A phenylalanine closes the target's chain, an aromatic ring at the far end of a long, leucine-rich surface flanked by charged and polar side chains. The target is RNA polymerase subunit sigma-70 from Pedobacter, possibly just one domain of it. The binder is a 63-residue miniprotein made of two helices joined by an acidic loop.

Target sequence: MTTLNILTDDQLIELLKKDDRSAFTEIYNRYAKSLTSFAVSNYKLFDLTDASDVLHDLFTWLWTERRKIEITGSLKNYLFTAIRNRIIDHIRKNSSKQRYAAFLQALEESYAHSALQHLEAKDLQQFLENSLAQLSPRVQEIYNLSRKEHLSIKEIAERLAISEQTVKNQLTAALNYLKKSLPLLTFLLMRF

Starting binder sequence: SERERKLAMLDVLESFFEDPDDIFDDILESDGDDDNDEEVKELQAMFRAVLRRVRTLKKELKQ

Predicted complex (target, then binder):
């Protein structure tokens, strides 16, 4: 039993840079299965033999270059980026032009799904806020008075010295604009 | 965590689509031209559908 299995990735990287072979083995044990699964599941022309070769090359490179590499962000993201790039190179070198073109098309489709999987709450908030920001300043003001300050149509009309019909129309326009986001939101919710 | 990420996104969606002040009813009941009432009812139904889905997903993730 090794004590290394409780260490954080950052601690393992620190040990790896000090030539610690046990830290290298622990990094492999944490990620080899998931990297292999990712490769086979996301690249249909890429079998387990190919994945084994590419995985071996990745971890050989990681050990060889351990002192020179700069890992920004997480080790997990670094390894997944690295294996993706090596899969692309491996297929390019070992496939006909027709098979490589089909692989690139499949990869492009997978990338679209991956982008949605990395969406954060702040990105979604910003997308919705940016959509509302395309409305005129007056419509935005009416929306905020209704939705954030909880004023009724009468209260908004009084506050801004405009008719209730104007408030009704502009609030409806703002809410209808959110409807344009619905196809993307439906797609996002299906991925939950 | 992945669960926390999803819950945070669902909170954002809930905030944008909930209607605690009954603004759709306020729009439909206000004085003025009724030309847009079918559009407003459609918007209300869409907001309710999104909100129902969000709340269902939140319950599933908390279990």
């Amino acid at each position: 039993m090794t004590t290394l299995n409780i260490l954080t990735d950052d601690q393992l990287i620190e040990l790896l840079k000090k030539d610690d072979r046990s830290a290298f083995t622990e990094i492999y044990n944490r990620y080899a299965k998931s990297l292999t699964s990712f490769a086979v599941s996301n690249y249909k022309l890429f079998d387990l033999t190919d994945a084994s070769d590419v995985l071996h090359d990745l971890f050989t490179w990681l050990w060889t270059e351990r002192r020179k590499i700069e890992i920004t962000g997480s080790l997990k993201n670094y390894l997944f980026t690295a294996i993706r790039n090596r899969i692309i190179d491996h297929i390019r070198k070992n496939s006909s032009k027709q098979r490589y073109a089909a692989f690139l098309q499949a990869l492009e489709e997978s990338y679209a799904h991956s982008a949605l999987q990395h969406l954060e709450a702040k990105d979604l908030q910003q997308f919705l806020e940016n959509s509302l920001a395309q409305l005129s300043p007056r419509v935005q003001e009416i929306y905020n008075l209704s939705r954030k300050e909880h004023l009724s149509i009468k209260e908004i009309a009084e506050r801004l010295a405009i008719s209730e019909q104007t408030v009704k129309n502009q609030l409806t326009a703002a809410l209808n604009y959110l409807k344009k986001s619905l196809p993307l939101l439906t797609f996002l919710l299906m991925r939950f | 965590s992945e669960r926390e990420r999803k819950l945070a996104m669902l909170d954002v969606l809930e905030s944008f689509f909930e209607d605690p002040d009954d603004i759709f009813d306020d729009i439909l009941e206000s004085d003025g031209d009724d030309d847009n009432d079918e559009e407003v009812k459609e918007l209300q139904a869409m907001f309710r559908a999104v909100l129902r889905r969000v709340r269902t997903l939140k319950k599933e993730l908390k279990q």

Every structure and effect described here comes from computational assessment of the interface, with nothing measured by experiment.

In the starting model, the binder's first helix runs from the target's terminal F192 and its L119–A121 stretch, past L124 and L128, to R147 and I153. The loop lies near the target's K168, and the second helix returns along L175, L182 and L189. Each variant is compared with the working design, the best sequence found up to that point.

## Variant 1: M46->E

M46->E leaves predicted binding about where it was. In the binder's second helix, M46 rests against the target's K179 and L182. Glutamate keeps the contact with L182 and forms a salt bridge with K179, while far away the binder's R5 loses its hydrogen bond to the backbone of target Q117.

A new salt bridge need not be a net gain, since charged groups give up favorable interactions with water in order to pair. That may be the case here. The working design keeps M46.

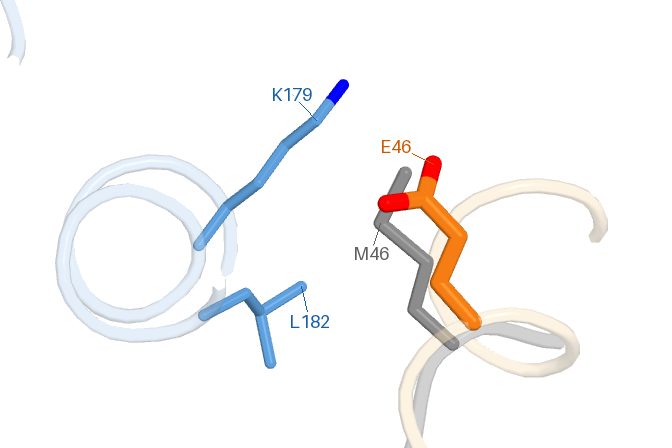
M46->E beside target K179 and L182, with the old side chain in gray, the new one in orange and target residues in blue. The close-ups each come from a single predicted structure, whose polar contacts are dashed; the text counts only contacts that most of the models share.

## Variant 2: M9->I and G32->V

With M9->I and G32->V together, computed binding goes up. In the first helix, M9 reaches the target's L119, E120, A121, L124 and F192; the shorter, branched isoleucine keeps L119, A121 and F192. In the loop, G32 only grazes target Q165, whereas valine lies against E164, Q165 and K168 and makes a backbone hydrogen bond to K168.

Elsewhere, binder F16 gains contact with target L185, and binder I23 with Y143 and S146. Hydrogen bonds from the binder to target R147 and H150 disappear. Better packing may outweigh those losses, but neither mutation can be credited alone. Both enter the working design.

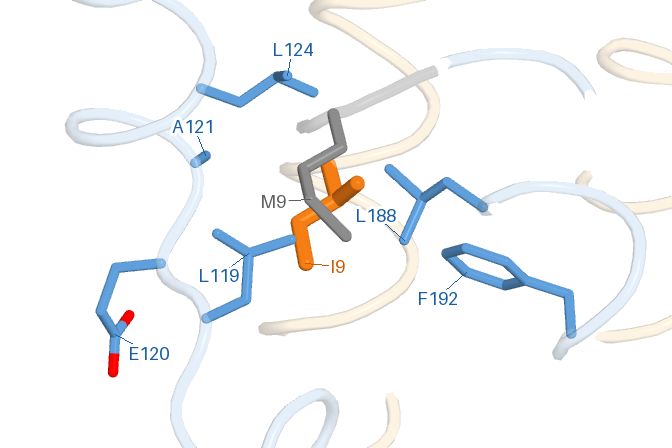
M9->I with target L119, E120, A121, L124, L188 and F192.

## Variant 3: L10->A

L10->A is predicted to weaken binding. Leucine at this first-helix position leans on the target's F192, and alanine makes no lasting contact with the target. The packing just gained by binder F16 and I23 also goes, while the hydrogen bonds to target R147 and H150 return.

Alanine suits a helix well, so the likelier cause is the lost nonpolar cover for the ring, perhaps along with a shift in how the helix sits. L10 stays.

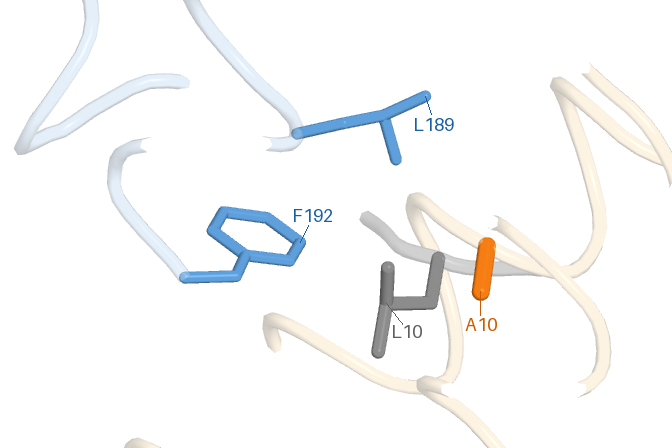
L10->A with target L189 and F192.

## Variant 4: M46->E

Tried on the updated working design, M46->E again makes no real difference to computed binding. This time methionine touches only the target's L182, and glutamate does the same, with no salt bridge to K179.

The outcome is alike with or without that bridge, which suggests that position 46 needs little beyond a few side-chain carbons next to L182. The mutation is not kept.

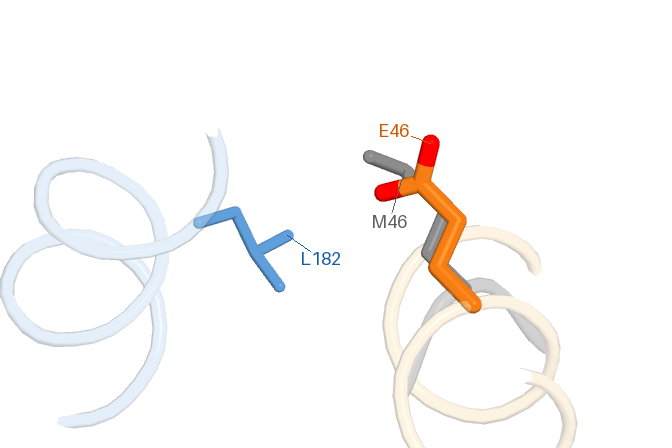
M46->E beside target L182.

## Variant 5: R5->N and L43->I

Computed binding goes down when R5->N is combined with L43->I. Near the start of the first helix, R5 hydrogen-bonds to the backbone of target L116, Q117 and L119 and lies along Q117 and E120. Asparagine bonds to the backbone of L119 and A121 but loses the rest. In the second helix, isoleucine retains L43's contacts with target L175 and K179 and adds N176, while binder M46 picks up K179.

Losing arginine's reach and charge is a plausible cause. However, isoleucine branches close to the backbone and is less comfortable in a helix than leucine, so either mutation could be responsible. Neither is carried forward.

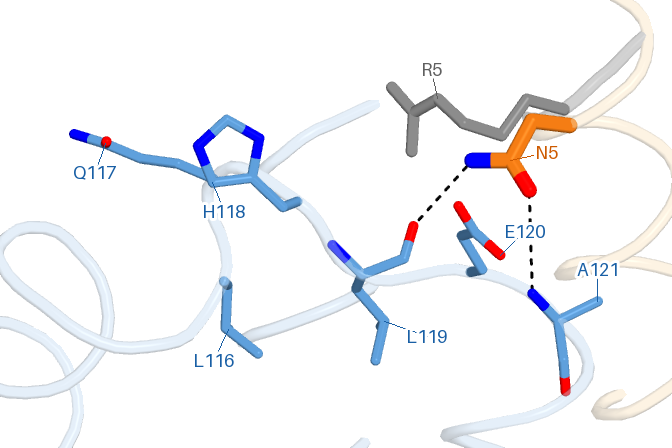
R5->N with the target stretch from L116 to A121.

## Variant 6: F47->V

F47->V is expected to weaken binding. From the second helix, F47 sets its ring against the target's L182, whereas valine only brushes L178 and L182.

Both side chains are hydrophobic, so this is probably a matter of size and shape. Valine appears too short to fill the space between the binder's helix and the target's leucines. The working design retains F47.

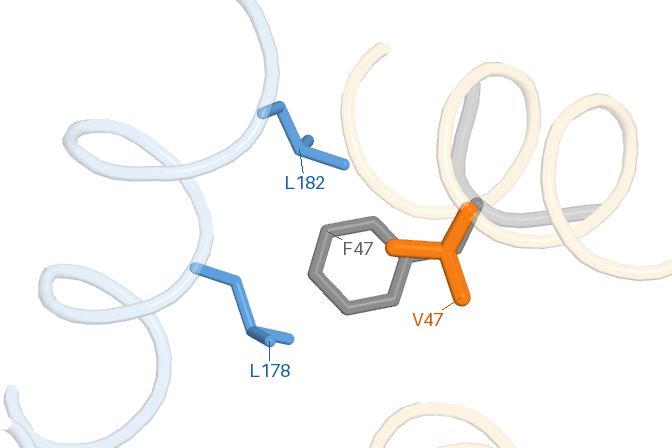
F47->V with target L178 and L182.

## Variant 7: L10->E and V50->R

The pair L10->E and V50->R is predicted to weaken binding severely. Beforehand, L10 touches the target's F192, and V50, in the second helix, sits just within reach of L182, T186 and L189. The variant has no reliable modelled position on the target, so its new contacts cannot be described.

Both mutations put a charge where a nonpolar side chain faces a largely nonpolar surface, and burying an unpaired charge is costly. That is a reasonable explanation, though the blame cannot be divided. Both are discarded.

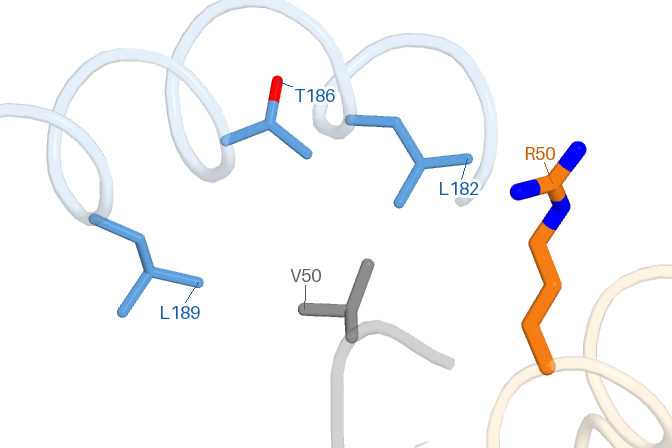
V50->R with target L182, T186 and L189, shown with the variant laid onto the earlier design's pose.

## Variant 8: P20->Q

P20->Q is predicted to strengthen binding by a large margin. Proline, within the first helix, makes only glancing contact with the target's Y143, L175 and L178. Glutamine settles against all of them and hydrogen-bonds to Y143. Binder D22 and D26 also form salt bridges with target R147, and binder L43 reaches N176. Against this, the binder gives up the contacts of F16 with L185, I23 with S146 and S30 with K168.

Two effects probably combine. Glutamine suits a mixed site, offering carbons to the leucines and an amide to the tyrosine. It also restores the backbone NH that proline lacks, which may let the helix take a more regular shape. Q20 joins the working design.

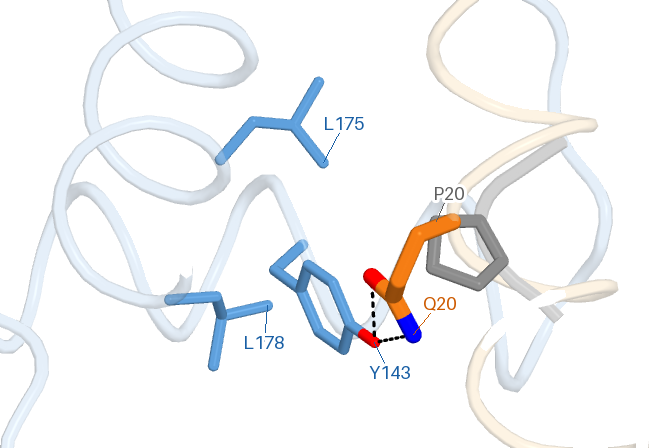
P20->Q with target Y143, L175 and L178.

## Variant 9: F47->T

Computed binding drops sharply with F47->T. In the current working design, F47 lies against the target's L178, K179 and L182, and threonine holds none of these contacts steadily. Binder Q20 also loses its packing against Y143, and L43 loses L175 and N176. A new salt bridge from binder E39 to target K179 does not make up the difference.

Threonine is about as small as valine and is polar as well. The wider losses suggest that the ring supports neighboring contacts besides making its own. F47 remains.

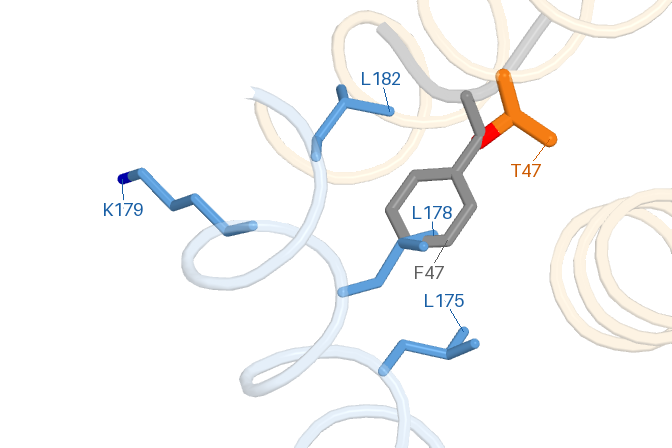
F47->T with target L175, L178, K179 and L182.

## Variant 10: I23->V

I23->V has no appreciable effect on predicted binding. In the first helix, I23 touches the target's Y143, R147, L171 and L175. Valine, one carbon smaller, gives up Y143 and keeps the others.

The contact with tyrosine thus seems dispensable at this position, perhaps because binder Q20 already engages that residue. With nothing gained, I23 stays.

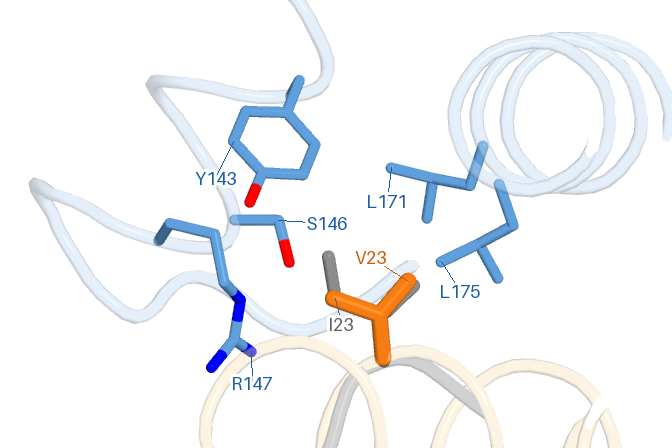
I23->V with target Y143, S146, R147, L171 and L175.

## Variant 11: I9->L and V32->G

Predicted binding holds roughly level with I9->L and V32->G. Leucine keeps I9's contacts with target L119, E120, A121 and F192, and adds L124. Glycine loses the loop's hold at position 32 on E164 and Q165, along with the backbone hydrogen bond to K168.

A gain at one position may offset a loss at the other, or both may matter little now that Q20 is present. This leaves open which mutation helped in variant 2. The working design keeps I9 and V32.

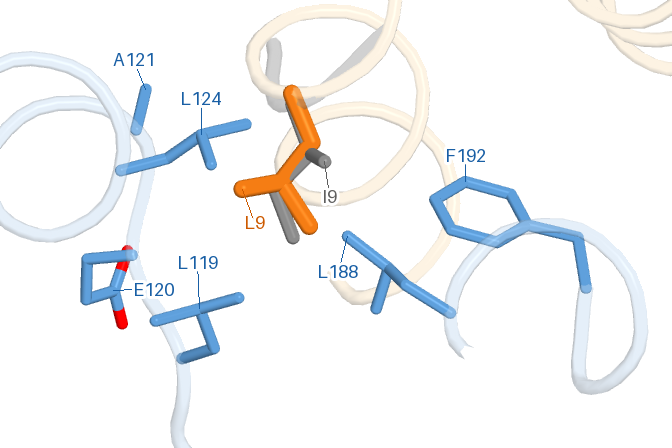
I9->L with target L119, E120, A121, L124, L188 and F192.

## Variant 12: D19->A

After D19->A, computed binding is essentially unchanged. Aspartate in the first helix touches the target's R147, and so does alanine, although the salt bridges from binder D22 and D26 to R147 vanish.

Those bridges appeared with P20->Q, yet the predicted gain survives without them, so they are unlikely to be its main source. D19 is retained.

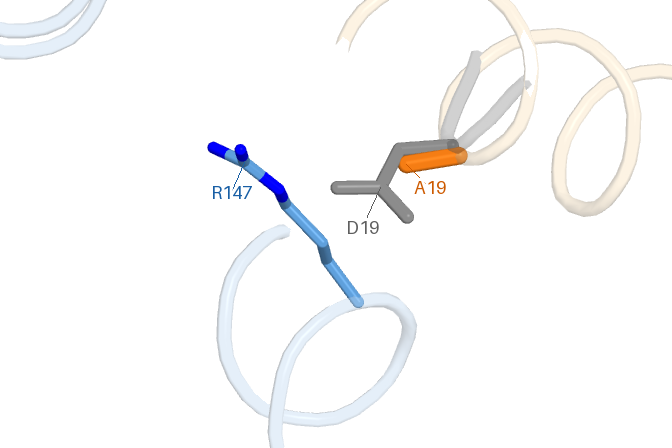
D19->A beside target R147.

## Variant 13: I23->T

I23->T neither raises nor lowers predicted binding noticeably. Like valine, threonine loses target Y143 while staying against R147, L171 and L175. It also hydrogen-bonds to R147, and in the loop binder V32 gains side contact with target K168.

Compare position 47, where threonine faces leucines and finds no steady partner. Position 23 lies where nonpolar and polar surfaces meet, which probably lets it accept a methyl group and a hydroxyl together. The working design is unchanged.

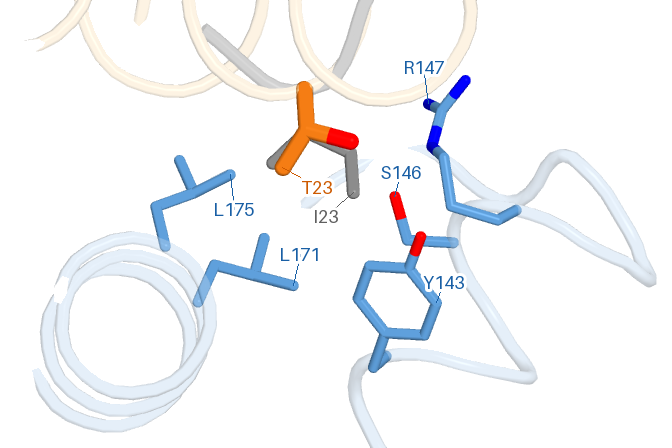
I23->T with target Y143, S146, R147, L171 and L175.

## Variant 14: F17->W

For F17->W, computed binding goes down. Both rings, projecting from the first helix, touch the target's L182 and L185, so the local contacts do not explain the result. Elsewhere, binder L13 loses target L189, and D22 and D26 lose their salt bridges to R147, while V32 gains packing against K168.

Those bridges seemed expendable in variant 12. A likelier inference is that the bulkier tryptophan nudges the helix and loosens the fit around L13. F17 is kept.

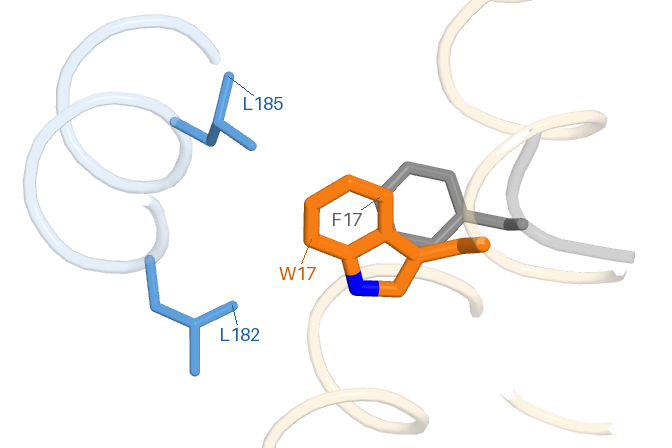
F17->W with target L182 and L185.

## Variant 15: L61->V

L61->V leaves computed binding much the same. Near the end of the second helix, L61 only skims the target's F192, and valine makes no persistent contact.

Shortening L10, which meets the same ring more firmly, is predicted to be costly, whereas position 61 apparently has little to lose. The mutation is not adopted.

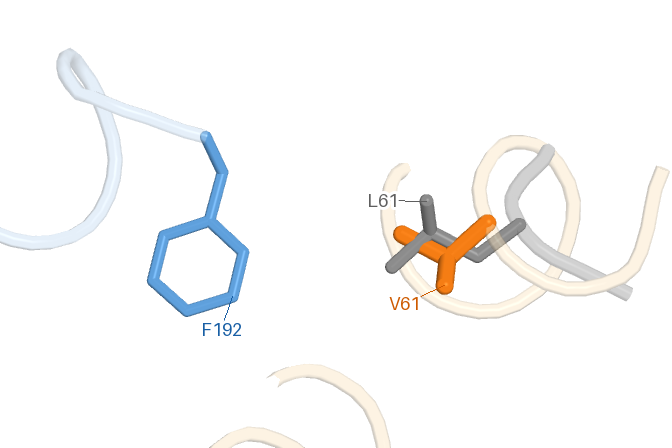
L61->V beside target F192.

## Variant 16: L10->Y and F47->I

Together, L10->Y and F47->I are predicted to weaken binding greatly. Tyrosine preserves L10's contact with the target's F192. Isoleucine keeps L182 but loses F47's contacts with L178 and K179. Binder L13 also loses L185, Q20 loses L178 and L43 loses N176, while V32 gains packing against K168 and E39 forms a salt bridge with K179.

The result fits the other replacements of F47 by smaller, branched side chains, although tyrosine may add a penalty of its own. Neither mutation is kept.

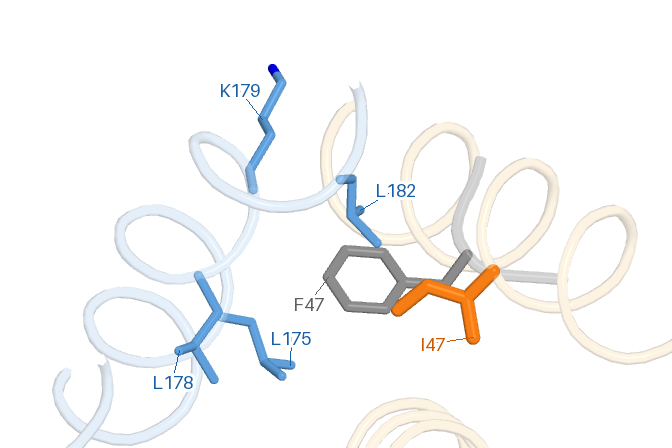
F47->I with target L175, L178, K179 and L182.

## What this target wants

The best design overall is variant 8, which carries M9->I, G32->V and P20->Q. Its modelled interface is confident, and its predicted binding is far stronger than that of the starting design.

Final binder sequence: SERERKLAILDVLESFFEDQDDIFDDILESDVDDDNDEEVKELQAMFRAVLRRVRTLKKELKQ

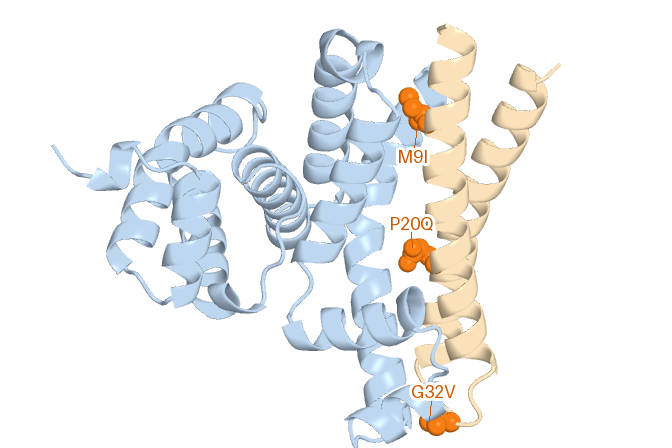
The final complex, with the target in pale blue, the binder in pale orange and side chains that differ from the start as orange spheres.

The predictions favor close nonpolar packing along the target's leucines. On the binder, that means a large ring at position 47 against L178, K179 and L182, phenylalanine rather than tryptophan at 17 against L182 and L185, and leucine at 10 against F192. Binder L13, F16, F24 and L57 extend this surface in the model, though none is tested. At position 20, the predictions strongly favor glutamine over proline, probably because it suits the helix, touches L175 and L178, and hydrogen-bonds to Y143.

Position 9 appears to accept isoleucine or leucine, and R5 with L43 is preferred to the one alternative pair tried. Positions 19, 23, 46 and 61 tolerate the changes made, and salt bridges to target R147 or K179 bring no clear predicted benefit. The changes to avoid are shrinking binder residues 10 or 47, enlarging 17, and placing charges at 10 and 50 together against the target's nonpolar face.